Q: The target is a retroviral aspartyl protease from a Chloroflexota bacterium: MGTFNVTVEVAAGPDGPFEAMEALVDTGATFSLVPASILRRLGIEPTHRRRFMIADGSSVERDAGWGMFRIDGLESPSLVIFGDEGAWPLLGAFTLEAFGLGVDPVQQELIPVDGYLVGIRMDNGS

The starting binder is a nanobody, numbered sequentially along its chain: DVQLVESGGGLVQPGGSLRLSCAASGFTFSSSIMGWFRQAPGKEREFIGSILWDGKSTFYAVSEKGRFTISRDNSKNTLYLQMNSLRPEDTAVYYCAAMREGDYDTYDYWGQGTLVTVSS

Backbone model:
């Protein structure tokens, strides 16, 4: 899976101010992640904690909050994880879904995708 | 075996400049995110900034913006930190760090550090 940078803007709310940053697109990450110092500078405070499973089967906890994201002029609120100092900003699956965006791995760009208006019930016999 | 070896530290007067180098081996330098950290006596390790593998995309801690510049030379597997307008509070051990290929939020490899002392 190819990982590439995109420019995103983040703010505490729709009135800004927005700060632009380069984020790596990582569809294997559930949520977007931004270093905590940036989020706090923007006025975004953590509202809860989230627990994650990492590749070796262990878990970690991180602070989470809400930010307004802007990508190519479109805006949407999104959950954002408070990253450690030095983390590279990540654009994760939750934010991509909020924007109706997917990844073209060949062209290494974000592309529009349709979502489902209603869920299709899967057989739970598994 | 991964090795990160910092050099270029030393004693410098306030207002001076210093350039640190970090020689890397034992991993694919050209596909890894690299970063600089420092730790002053009695303080927690502090992030300075990082640079993506393209050598162009950089991310700095807010407190260091404008005085420090990170660069890299992928042909030499070397990371650099240019520090200008140094102040006594910049006295610290400076560490080079690298993320494992495929990691973007955690620095897995660390150097031994190089001491920078800023005093008159």
């Amino acid at each position: 899976m190819g990982t590439f940078n995109v420019t995103v803007e983040v703010a505490a709310g729709p009135d800004g101010p927005f700060e632009a940053m380069e984020a790596l697109v990582d569809t294997g990450a559930t949520f977007s992640l931004v270093p905590a110092s940036i989020l706090r500078r923007l006025g975004i405070e953590p509202t809860h904690r989230r627990r994650f499973m990492i590749a070796d089967g262990s878990s970690v906890e991180r602070d989470a909050g809400w930010g307004m994201f802007r990508i190519d002029g479109l805006e949407s609120p999104s959950l954002v994880i408070f990253g450690d100092e030095g983390a590279w900003p990540l654009l994760g699956a939750f934010t991509l879904e909020a924007f109706g965006l997917g990844v073209d791995p060949v062209q290494q760009e974000l592309i529009p995708v349709d979502g489902y208006l209603v869920g299709i019930r899967m057989d739970n016999g598994s | 075996d991964v090795q990160l070896v910092e050099s270029g530290g030393g004693l410098v007067q306030p207002g001076g400049s210093l350039r640190l180098s970090c020689a890397a081996s034992g991993f694919t330098f050209s596909s890894s995110i690299m970063g600089w950290f420092r730790q002053a006596p009695g303080k927690e390790r502090e992030f300075i900034g990082s640079i993506l593998w393209d050598g162009k995309s950089t991310f700095y801690a807010v407190s260091e913006k404008g005085r420090f510049t990170i660069s890299r030379d992928n042909s030499k597997n070397t990371l650099y930190l240019q520090m200008n307008s140094l102040r006594p509070e910049d006295t610290a051990v400076y560490y080079c760090a690298a993320m494992r290929e495929g990691d973007y939020d955690t620095y897995d490899y660390w150097g031994q550090g190089t001491l920078v002392t800023v005093s008159s």

A: All the structures and binding effects discussed here are computed predictions, not measurements.

Q: What does S50M, in the binder's CDR2, do in the first round?

A: It is predicted to bind far worse. Binder Ser50 lightly touches target Gly86 and Trp88, and with methionine there the nanobody cannot be placed confidently. A longer side chain may not fit beside those residues.

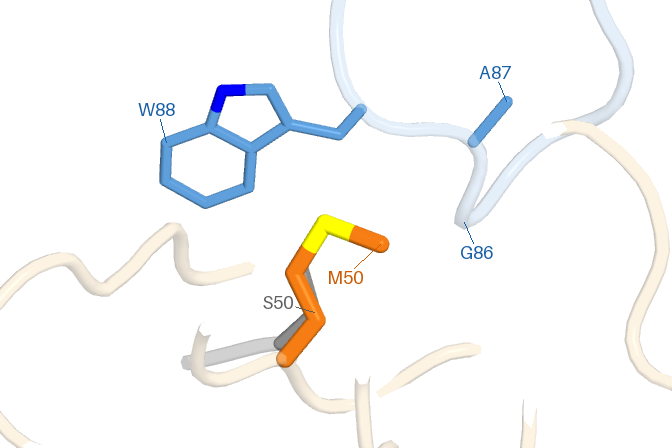
S50M near target Gly86, Ala87 and Trp88, with the old side chain gray, the new one orange and target residues blue. Dashes in these pictures mark polar contacts in a single prediction; only those that persist from model to model count as bonds in the text.

Q: What about Y107Q, in CDR3?

A: The modelled interaction gets much weaker. Binder Tyr107 lies against target Gly86 and hydrogen-bonds to its backbone, whereas the mutant has no reliable pose. Glutamine can also donate hydrogen bonds, so the ring's shape and reach probably matter.

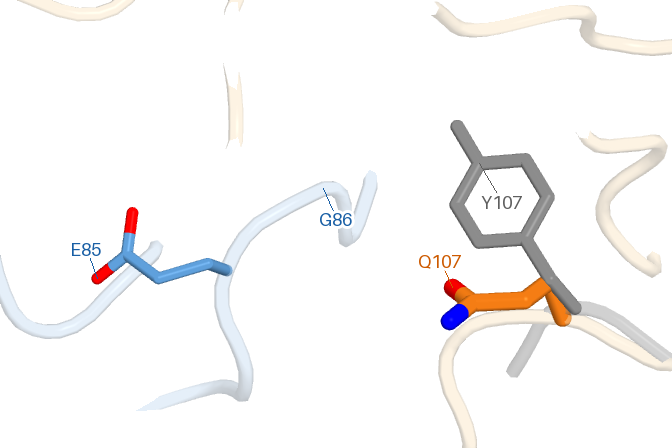
Y107Q beside target Glu85 and Gly86.

Q: And S50I together with M99Y and Y107N in CDR3?

A: The calculation strongly disfavors them. Binder Ser50 and Met99 graze the target loop around Gly86 and Trp88, which binder Tyr107 holds at Gly86. No trustworthy arrangement emerges once all three change, and their effects cannot be separated.

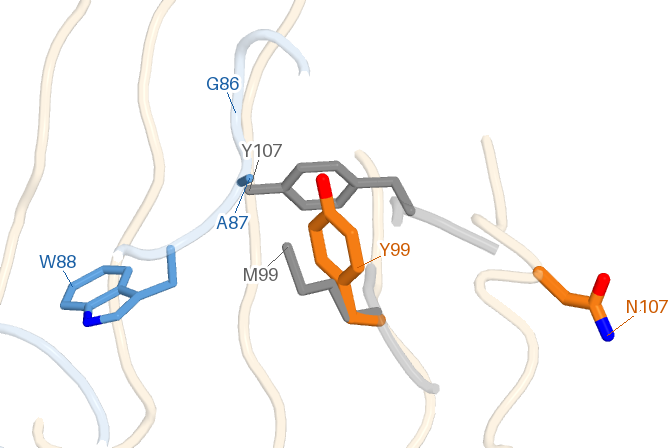
M99Y and Y107N overlaid on the earlier design's pose, with target Gly86, Ala87 and Trp88.

Q: How does D105W, in CDR3, fare?

A: It is predicted to improve binding, giving a new best design so far. Binder Asp105 only skims target Leu33, Arg62 and Ala87, while tryptophan settles against target Ile54, Val60 and Arg62. Its broad ring plausibly suits two hydrophobic side chains and arginine's long stem. The gain comes even though binder Tyr104 loses its hydrogen bonds with target Thr3 and the Trp88 backbone, and its contact with Leu90.

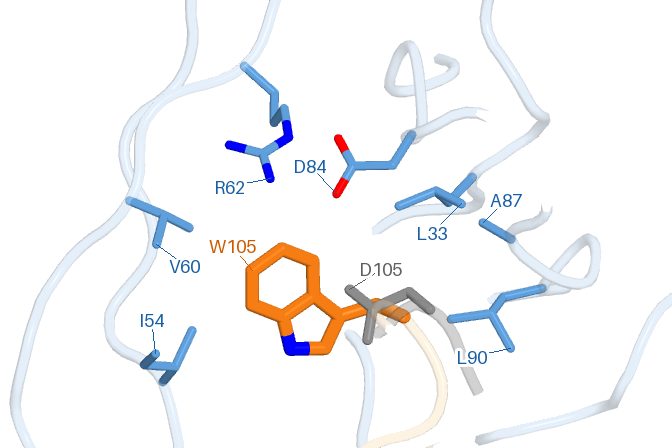
D105W among target residues including Ile54, Val60 and Arg62.

Q: With Trp105 kept in the binder, what follows from W53L in CDR2?

A: Predicted binding is far worse. Binder Trp53 rests on target Thr3 and Leu24, and the leucine variant finds no dependable position. Leucine is also hydrophobic, so this site may need the larger, flatter surface of the ring.

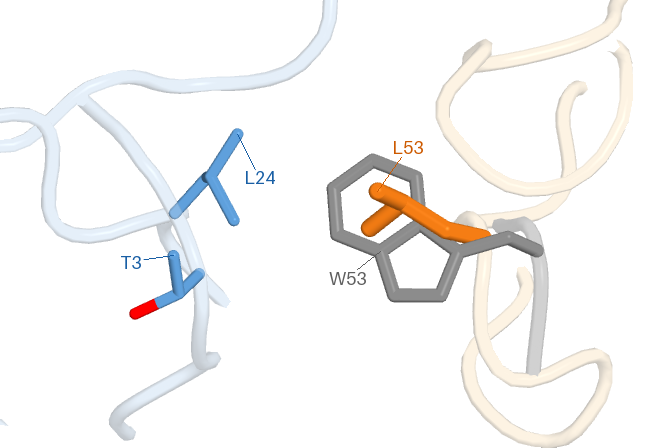
W53L next to target Thr3 and Leu24.

Q: What if L52N, in CDR2, comes with M99S and W105D?

A: That set is predicted to impair binding severely. Beforehand, binder Leu52 meets target Trp88, binder Met99 meets target Ala87, and binder Trp105 covers the target's Ile54 patch. Afterward, the pose is uncertain. Trading so much nonpolar surface for polar groups is a likely cause, though no single mutation can be blamed.

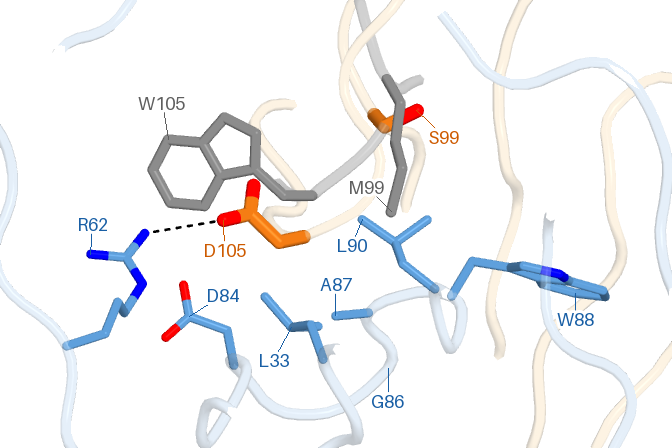
W105D and M99S with target residues including Arg62, Asp84 and Ala87.

Q: How about S50R with Y104W and T106I in CDR3?

A: The modelled interaction becomes far weaker. In the best design so far, binder Ser50 and Tyr104 contact target Trp88 and Leu24 respectively, and binder Thr106 hydrogen-bonds to target Asp84. All three replacements are bulkier, and isoleucine has no hydroxyl, but without a credible pose crowding is only a guess.

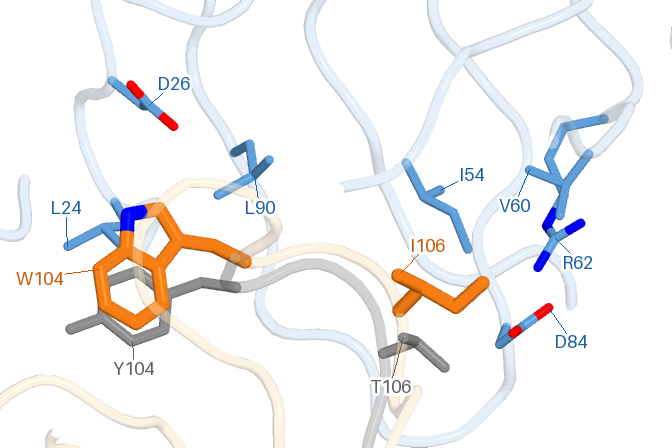
Y104W and T106I with target residues including Leu24 and Asp84.

Q: What does L52N do alone?

A: It is disfavored by the calculation. Binder Asn52 still contacts target Trp88, as leucine does, and binder Trp53 and Ser57 even gain contacts with target Phe4 and Glu22 respectively. A polar amide is probably a poorer partner for the target's ring, since shielding it from water has a cost.

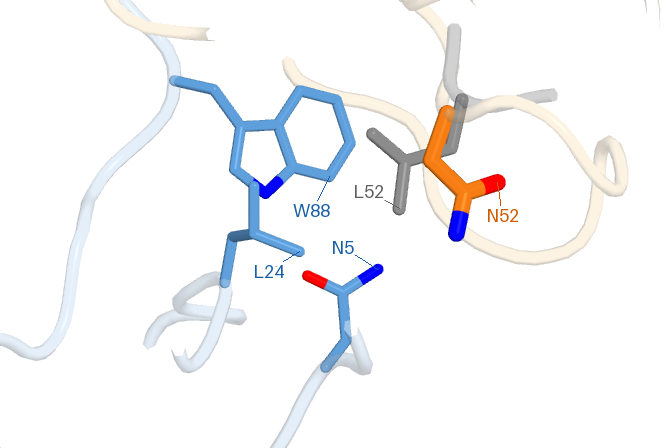
L52N near target Asn5, Leu24 and Trp88.

Q: And L52F at the same position?

A: This variant is predicted to bind better and becomes the best design so far. Binder Phe52 keeps the contact with target Trp88 and also reaches Phe4, Asn5 and Leu24. The larger ring appears to span a mostly hydrophobic surface that leucine only partly covers.

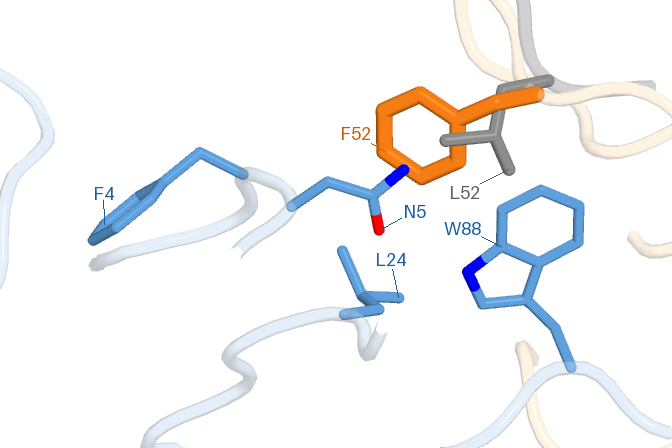
L52F with target Phe4, Asn5, Leu24 and Trp88.

Q: From there, what happens with F52S?

A: The modelled interaction weakens sharply. Binder Ser52 retains target Trp88 but loses Phe4, Asn5 and Leu24. Together with the asparagine result, this suggests that both size and nonpolar character count here.

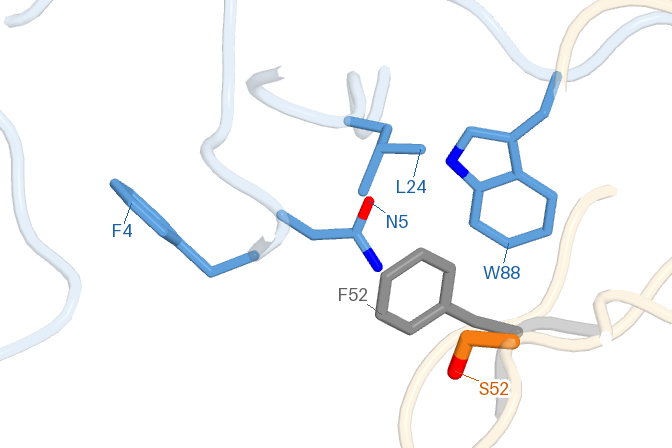
F52S with target Phe4, Asn5, Leu24 and Trp88.

Q: How does a round combining F59Y in CDR2 with E101Q and T106S in CDR3 turn out?

A: It is predicted to bind worse. Binder Tyr59 keeps phenylalanine's contacts with target Pro35 and Ile38 but loses Trp88, while binder Trp105 gains target Leu33. Before and after, binder position 101 has no stable partner and position 106 just brushes target Asp84. These small shifts do not identify a cause.

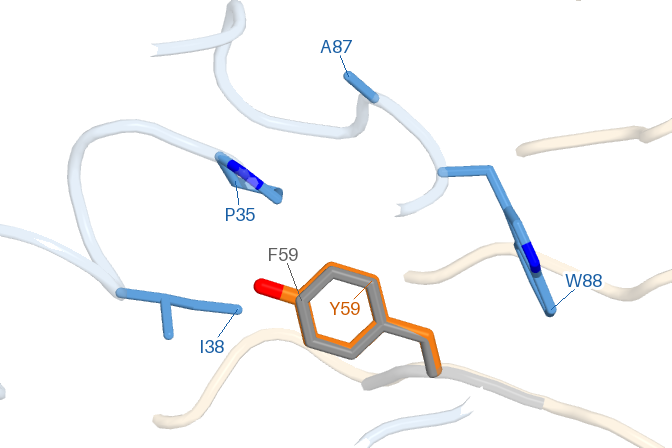
F59Y beside target Pro35, Ile38, Ala87 and Trp88.

Q: What about M99R, D103N and W105D, all in CDR3?

A: They are heavily disfavored by the calculation. Binder Arg99 swaps methionine's contact with target Ala87 for a hydrogen bond to the Gly86 backbone, and binder residue 103 loses its faint touch on target Ala55. Binder Asp105 forms a salt bridge with target Arg62, but gives up Ile54 and Val60 and sits near the target's negative Asp84. Lost packing and charge repulsion may outweigh the new polar bonds.

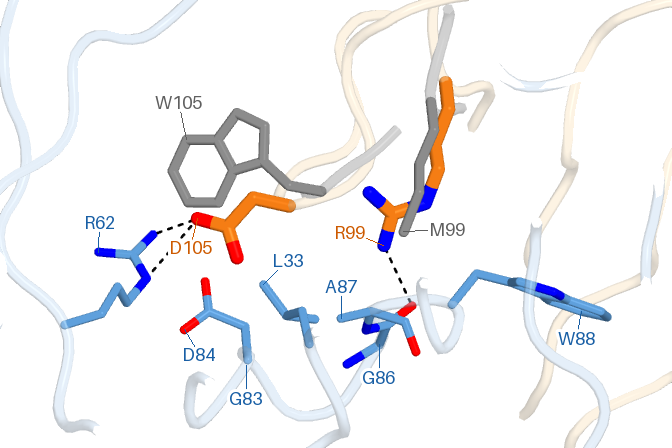
W105D and M99R with target residues including Arg62, Asp84 and Gly86.

Q: And F59Y with M99A and D103N?

A: The modelled interaction gets stronger, and all three mutations are carried forward. Binder Tyr59 keeps target Ile38 but loses Pro35 and Trp88, and binder Ala99 no longer reaches target Ala87. Binder Asn103 grazes target Ile54 as well as Ala55. The contacts do not explain the gain, and no one mutation can take the credit.

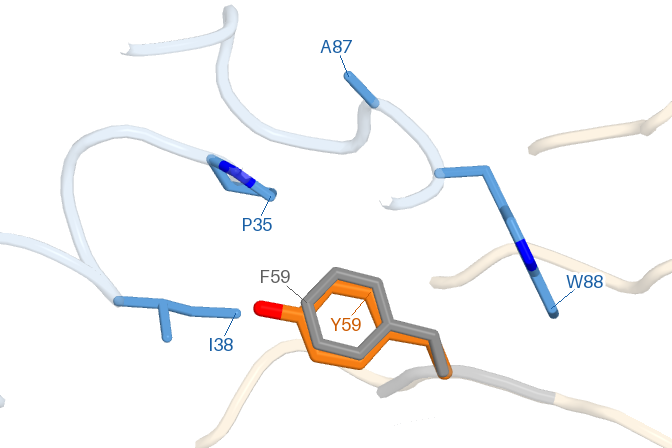
F59Y near target Pro35, Ile38, Ala87 and Trp88.

Q: What does E101Q do by itself on that design?

A: Predicted binding is essentially unchanged, so the binder keeps Glu101. Neither side chain makes lasting contact with the target, which may be why removing the charge matters little.

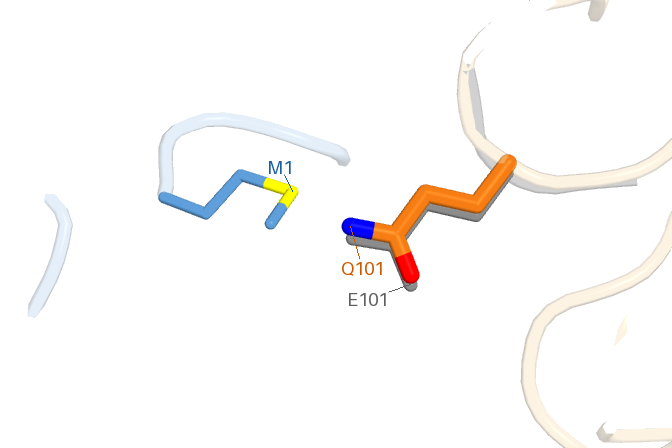
E101Q, shown with target Met1.

Q: How do F52M, W53Y and Y59W fare together in CDR2?

A: They are predicted to impair binding greatly. Binder Met52 holds target Leu24 and Trp88 but loses Asn5. Binder Tyr53 only skims target Met1 and Thr3, where tryptophan lies against Thr3 and Leu24. Binder Trp59 spreads from target Ile38 onto Pro35, Gly86, Trp88 and Pro89. That wider contact may fail to offset the losses, or may itself be a poor fit.

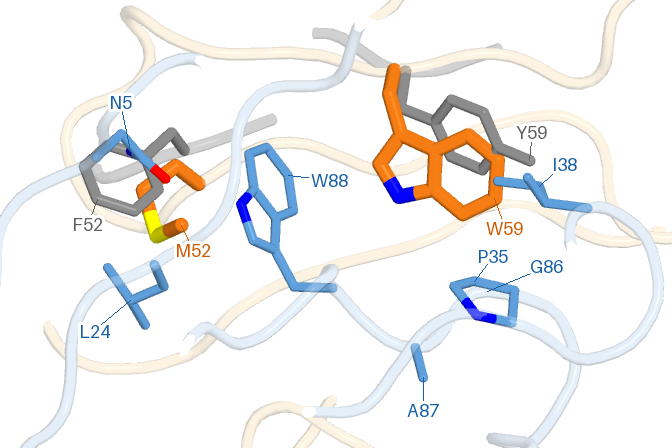
Y59W and F52M with target residues including Asn5, Leu24, Ile38 and Trp88.

Q: What about F52M with N103Y and W105Y?

A: The calculation disfavors this combination. Binder Met52 again loses target Asn5, while binder Tyr105 keeps target Ile54, Val60 and Arg62. Binder Tyr103, replacing a marginally engaged asparagine, lies against target Ala55 and Asp56 and hydrogen-bonds to the latter's side chain and backbone. Reduced nonpolar surface at binder positions 52 and 105 could cost more than those bonds return.

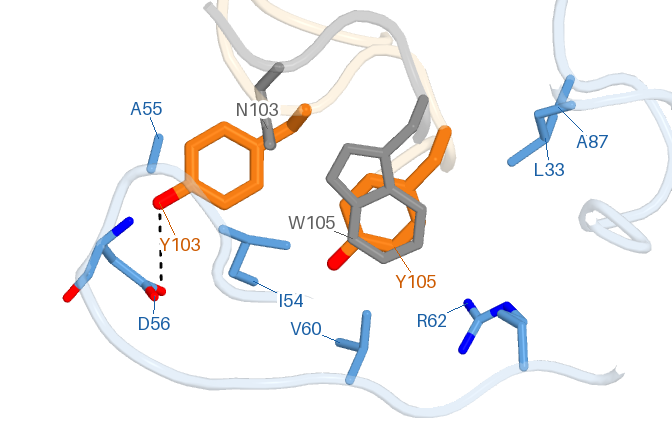
W105Y and N103Y with target residues including Ile54, Asp56, Val60 and Arg62.

Q: Which design is best overall?

A: The one carrying L52F, F59Y, M99A, D103N and D105W. It has a confidently modelled interface and is predicted to bind far better than the starting nanobody.

Its sequence is: DVQLVESGGGLVQPGGSLRLSCAASGFTFSSSIMGWFRQAPGKEREFIGSIFWDGKSTYYAVSEKGRFTISRDNSKNTLYLQMNSLRPEDTAVYYCAAAREGNYWTYDYWGQGTLVTVSS

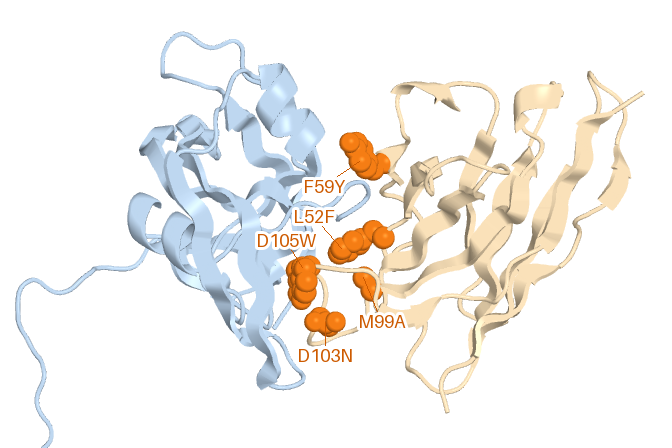
The whole final complex, with the target pale blue, the binder pale orange and side chains that differ from the start as orange spheres.

Q: So what does this target want from a binder?

A: The predictions favor large aromatic side chains on two target surfaces. On one, binder Phe52 spans target Asn5, Leu24 and Trp88, with binder Trp53 alongside on target Thr3 and Leu24. On the other, binder Trp105 covers target Ile54, Val60 and Arg62. They also favor binder Tyr107, with its hydrogen bond to the target's Gly86 backbone, and a small serine at binder position 50, beside target Trp88. Single mutations support each of these choices.

Less directly tested are binder Ile33 on target Trp88, framework Phe47 on target Gly86, binder Tyr59 on target Ile38, binder Tyr104 on target Leu24, and the hydrogen bond from binder Ser57 to target Asn5.

On the binder, the calculations argue against bulk at 50, small polar residues at 52, smaller replacements for Trp53, aspartate at 105 and amides at 107. Extra contacts or hydrogen bonds alone do not ensure better predicted binding.